The binder covered a mostly helical surface of a bacterial DUF86 domain-containing protein, where aromatic and aliphatic side chains lay among charged ones. Every structure and every effect on binding described here was predicted by computation, and none was measured.

Target sequence: MTDRDDRIYLEHILECTALIQDYTRNGKAEFMASSIVRDAVLRRLQTMAESTQRLSEELKAKAPEVDWRALAGFRNVLVHDYLGGIDLERVWDAVEFYLPGLETAARDLMEGK

Starting minibinder, 64 residues: SPSPYSEDSMAFIRAMASMYLRRKREGGGEEVDEELERIIEEAEEAAERGEDPFDTFKRIVRSL

The binder met this surface with its first and third helices. From the first, F12, A15, M16 and M19 lay across a patch that included target F74, A94, Y98 and L102. From the third, F57, K58 and V61 gathered around target F97, while F54 rested on target R90 and R62 paired with target E96. Each round made substitutions in the template, meaning the best design so far, and was judged against it.

## Round 1: Positions 12, 15 and 16

With F12→V/A15→L/M16→V, predicted affinity decreased sharply. The original residues had covered target F74, D93, A94, F97 and Y98, whereas the variant could not be placed reliably on the target. No single substitution could be blamed, and the starting design remained the template.

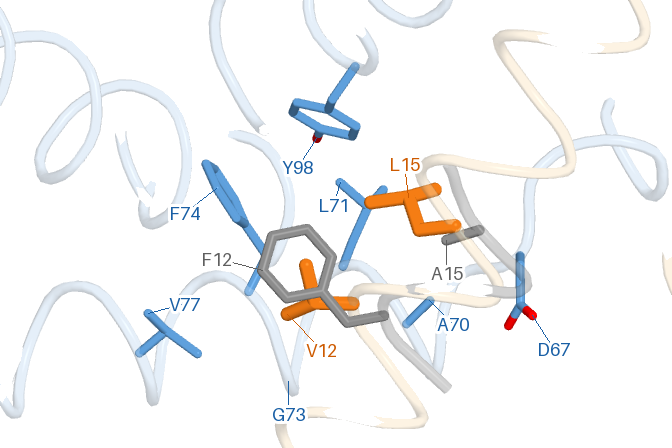
F12→V and A15→L near target F74, V77 and Y98, with old side chains gray, new ones orange and target residues blue. These views use one predicted model apiece and draw its polar contacts as dashes; a bond that most other predictions lack is treated as absent in the text.

## Round 2: Position 20

Y20→V outperformed the starting design in silico and became the template. Tyrosine and valine both rested against target F97, so the contacts did not explain the gain. A compact nonpolar side chain may simply have fitted more easily beside that ring.

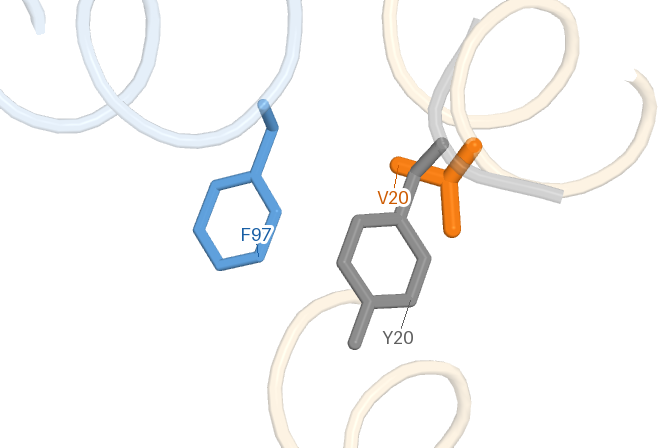
Y20→V beside target F97.

## Round 3: Position 63

S63→A left predicted binding essentially unchanged. Neither serine nor alanine made a lasting target contact from this spot near the end of the third helix, and the substitution was not kept.

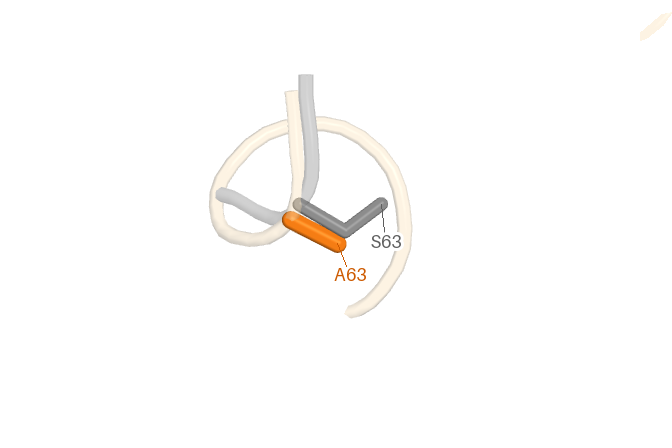
S63→A, with no target residue near enough to be drawn.

## Round 4: Positions 20, 22 and 57

For V20→S/R22→M/F57→L, predicted binding was weaker, and the template stayed. S20 hydrogen-bonded to the backbone of target F97, and M22 added target V66 and A105 to the existing contact with E65. However, positions 20 and 57 both stopped packing against F97, and binder R14 came near the like-charged target R69. Uncovering the aromatic ring may have outweighed the gains, though no substitution was tested alone.

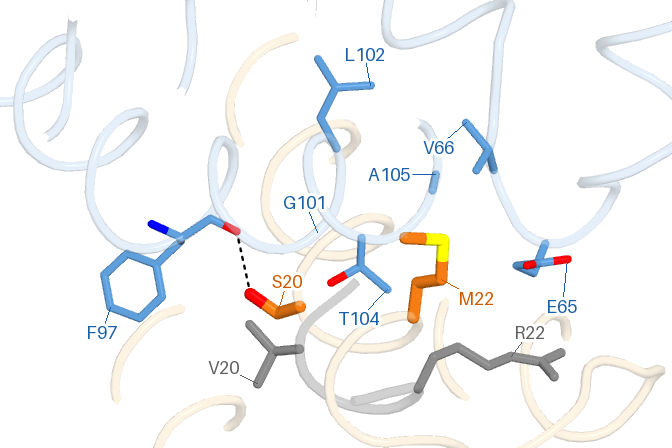
R22→M and V20→S with target E65, V66, F97 and A105.

## Round 5: Position 8

D8→L underperformed in silico and was dropped. Early in the first helix, aspartate had lain against target N76 and hydrogen-bonded to it, while leucine only grazed target V77. A hydrocarbon side chain cannot make that bond, which probably accounted for the loss.

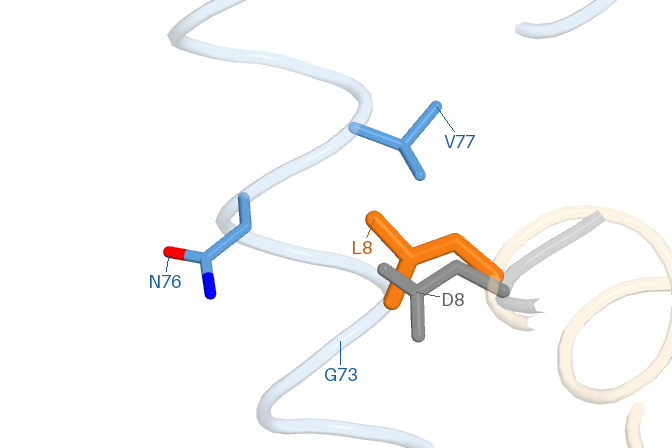
D8→L near target N76 and V77.

## Round 6: Position 54

F54→N made predicted binding much weaker and was not adopted. Phenylalanine had lain against target R90, but asparagine merely brushed target D93, and binder A15 lost its contact with target D67. An aromatic ring offers arginine a broad face, which a small amide presumably could not replace.

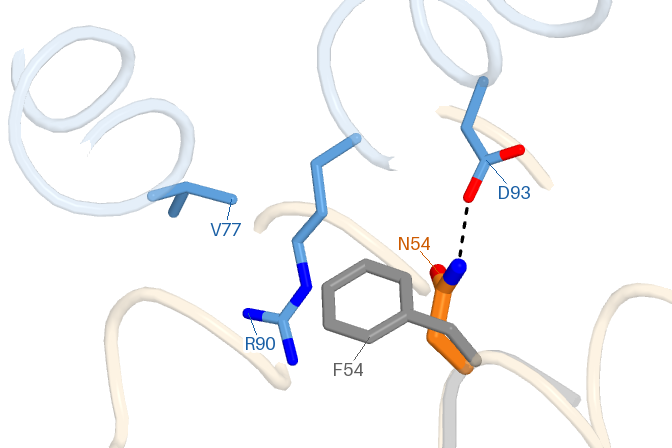
F54→N near target R90 and D93.

## Round 7: Position 19

After M19→Y, predicted affinity decreased greatly, so methionine stayed. It had nestled among target V66, Y98, G101 and L102, whereas tyrosine reached only P100 and G101. Binder F12 and M16 gained contact with target Y98, but binder A15, S18 and V20 lost their interactions with target D67, E65 and F97, respectively. The rigid ring apparently could not follow the flexible methionine into its niche and shifted the first helix.

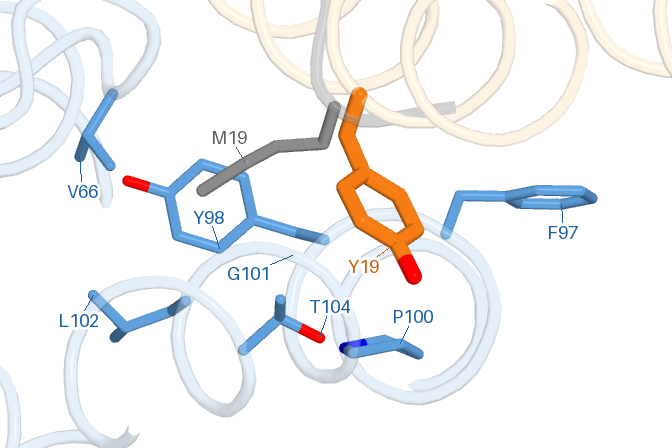
M19→Y among target V66, Y98, P100, G101 and L102.

## Round 8: Positions 4, 12 and 22

P4→Y/F12→V/R22→H performed on a par with the template in silico and was not carried forward. Loop position 4 had no stable target contact either way, and H22 touched target E65 as arginine had. V12 held on to target F74 and V77 but lost A94. A smaller nonpolar residue thus seemed tolerable at position 12, at least in this combination.

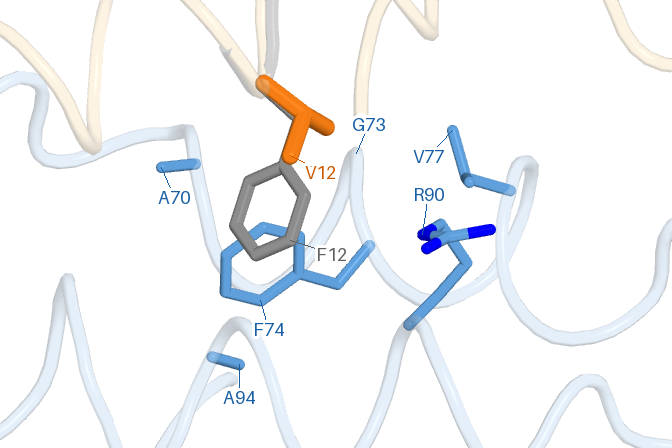
F12→V near target F74, V77 and A94.

## Round 9: Position 16

M16→R underperformed by a wide margin in silico and was discarded. Methionine had lain against target D93 and F97, and with arginine no dependable binding arrangement emerged. Although D93 offered an opposite charge, burying a long, charged side chain beside the aromatic patch was probably too costly.

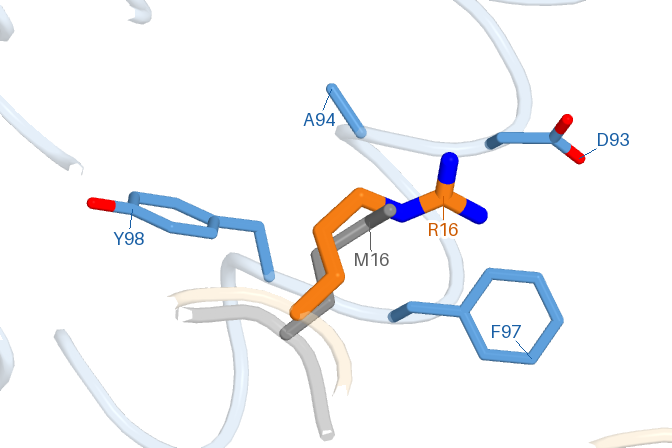
M16→R near target D93, F97 and Y98.

## Round 10: Position 54

With F54→R, predicted binding was far weaker, and the template was retained. Arginine still touched target R90 and formed a salt bridge with target D87. Binder S9 also gained a hydrogen bond to R90, and binder K58 no longer sat close to that charge. Yet R54 put its own positive charge beside R90, and this repulsion, together with the missing ring, likely outweighed the new bonds.

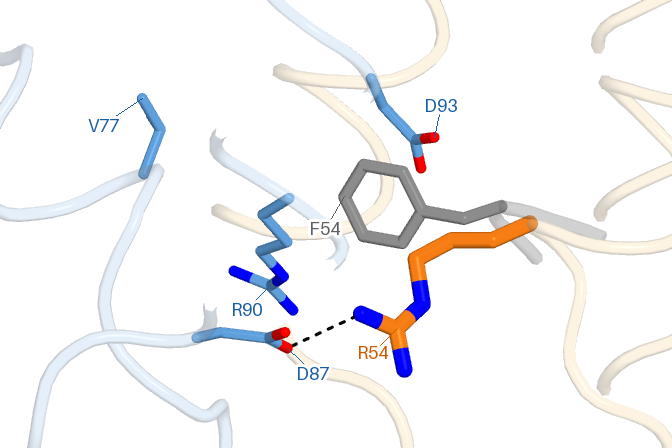
F54→R with target D87 and R90.

## Round 11: Positions 22, 54 and 62

R22→K/F54→D/R62→I brought a large decrease in predicted affinity and was set aside. The old residues had engaged target E65, R90 and E96, respectively, but the new complex was too uncertain to interpret. The result fitted a preference for phenylalanine at position 54, although isoleucine also removed the charge that had paired with E96.

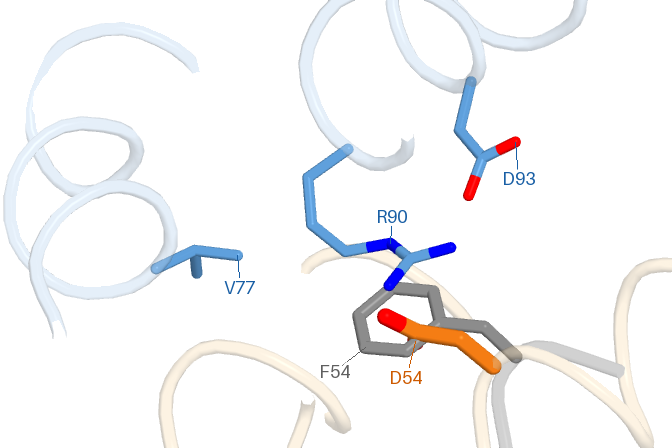
F54→D, laid onto the template's pose, near target R90 and D93.

## Round 12: Positions 19, 20 and 58

The variant M19→Y/V20→L/K58→L was predicted to bind far more weakly and was rejected. It had no trustworthy placement on the target. Tyrosine at position 19 had already been damaging alone, and leucine could not reproduce the salt bridge from K58 to target D93. The effect of L20, at a position that had touched target F97, could not be separated out.

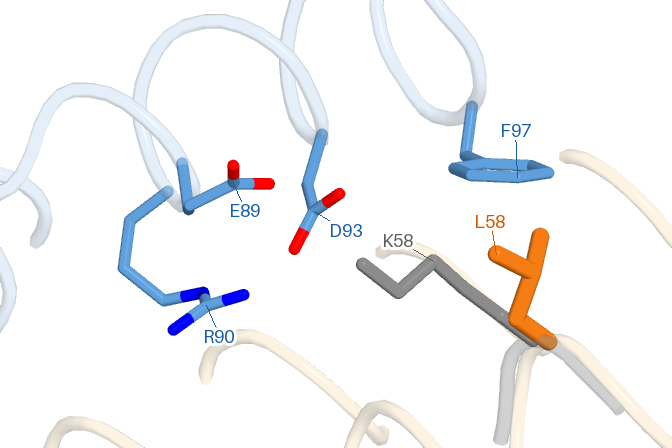
K58→L, superimposed on the template's pose, near target R90, D93 and F97.

## Round 13: Positions 9, 15 and 19

S9→N/A15→P/M19→L heavily underperformed the template in silico and was not kept. S9 had only skimmed target V77, but A15 and M19 had both pressed against target Y98. How the variant sat was unresolved. Proline lacks the backbone hydrogen that a helix needs, making it a plausible but unproven cause.

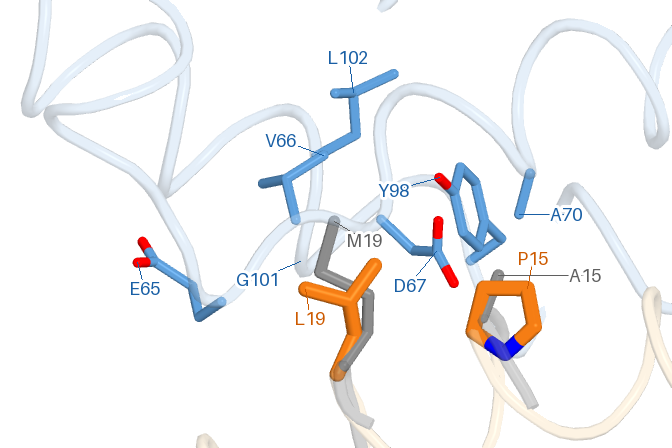
M19→L and A15→P near target V66, D67, Y98 and L102.

## Round 14: Position 23

Following R23→A, predicted affinity held about steady, and the template did not change. Arginine had touched target P100 and G101, while alanine made no persistent contact, suggesting that those interactions contributed little overall.

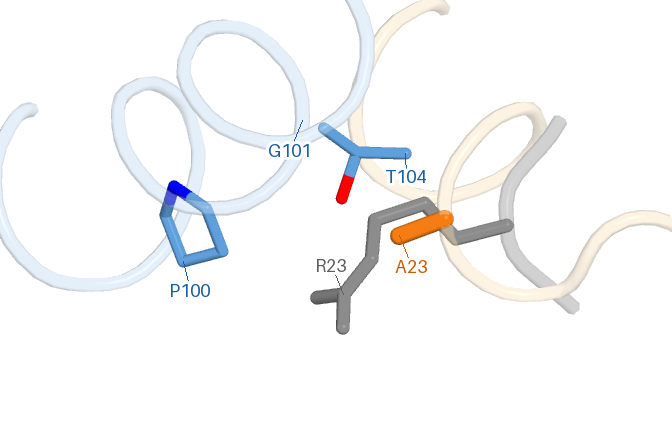
R23→A near target P100 and G101.

## Round 15: Position 12

F12→H decreased predicted affinity steeply, so phenylalanine remained. Histidine touched the same target residues, F74, V77 and A94. Elsewhere, binder M16 gained target Y98 and binder A15 lost target D67. Since valine had been tolerated in round 8, the likely problem was a polar ring in a nonpolar patch.

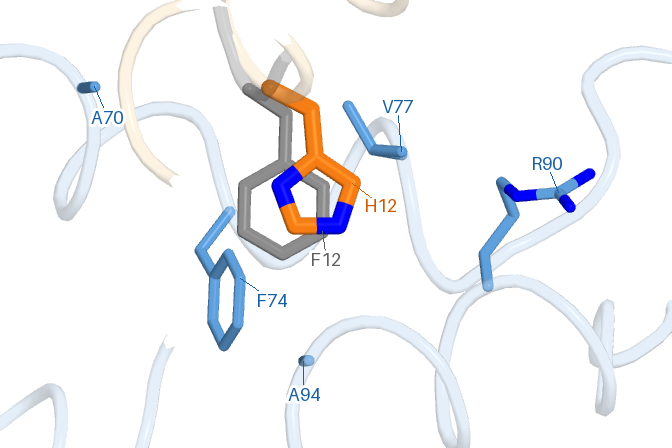
F12→H among target F74, V77 and A94.

## Round 16: Position 62

R62→F gave weaker predicted binding and was left behind. It traded a salt bridge with target E96 for contact with target F97. At this end of the third helix, the charge pair appeared to be worth more than extra aromatic packing.

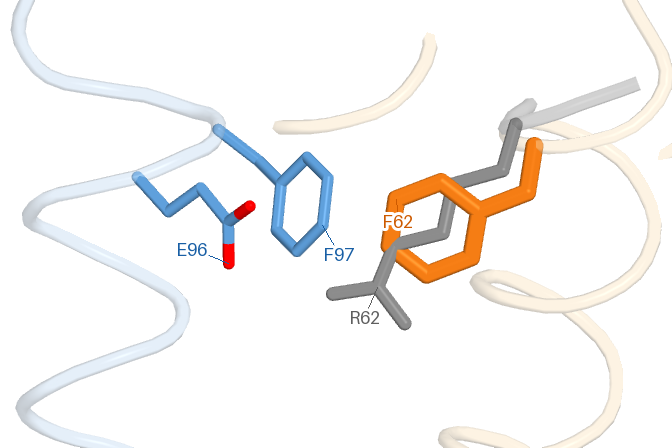
R62→F beside target E96 and F97.

## Round 17: Positions 16, 22 and 23

With M16→L/R22→L/R23→V, predicted affinity increased, and the variant became the template. L16 kept target D93 and F97 and added Y98. L22 kept target E65 and reached G101, while V23 gave up G101 but still touched target P100. Broader nonpolar packing along the first helix may have helped, but the gain could be credited only to the set.

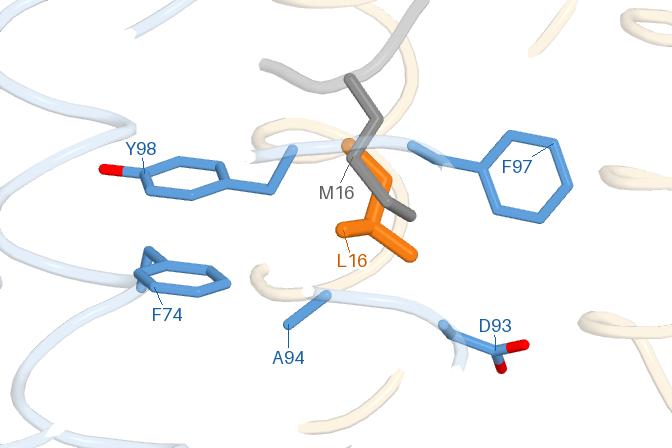
M16→L among target D93, F97 and Y98.

## Round 18: Positions 9, 12 and 57

S9→W/F12→D/F57→I left predicted binding far weaker and was not taken up. S9 had lacked a regular partner, F12 had been surrounded by target F74, V77, L78, R90 and A94, and F57 had touched target F97. The variant yielded no credible complex. A charge in the largely nonpolar site of F12 was a likely cause, though the other substitutions may have contributed.

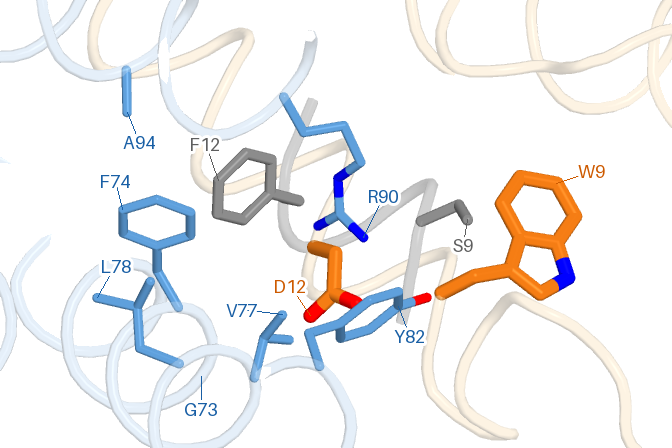
F12→D and S9→W near target F74, V77, L78 and R90.

## The resulting design and the target's preferences

The best design came from round 17. It carried M16→L/Y20→V/R22→L/R23→V, outperformed the start in silico and had a confidently predicted interface.

Final sequence: SPSPYSEDSMAFIRALASMVLLVKREGGGEEVDEELERIIEEAEEAAERGEDPFDTFKRIVRSL

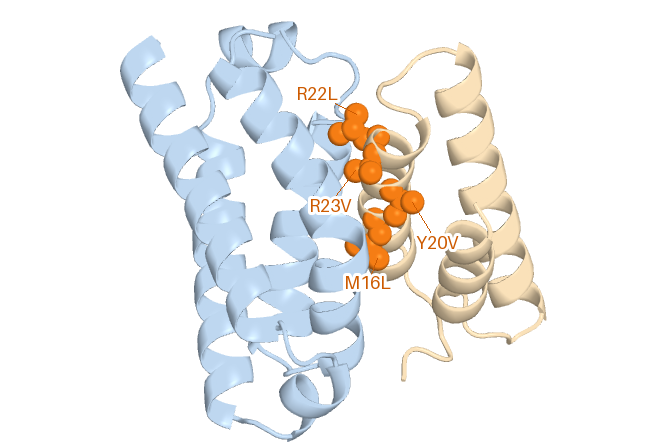
The whole final complex, with the target pale blue, the binder pale orange and side chains that differ from the start as orange spheres.

The predictions favored a nonpolar face on the binder's first helix. F12 lay against target F74 and V77, a small A15 and an aliphatic L16 against target Y98, and a flexible M19 beside target G101 and L102. Compact valine beat tyrosine at position 20, and aliphatic residues at 22 and 23 were favored together with L16. Position 8 did better with a side chain able to hydrogen-bond.

On the third helix, the predictions favored an aromatic F54 against target R90 and a positive R62 opposite target E96. The best design also kept F57 and V61 around target F97 and the salt bridge from K58 to target D93, although none of these was tested alone. The changes to avoid, by these predictions, were polar or charged residues at binder positions 12, 16 and 54, a bulky ring at 19, nonpolar replacements at 8 and 62, and probably proline within the first helix.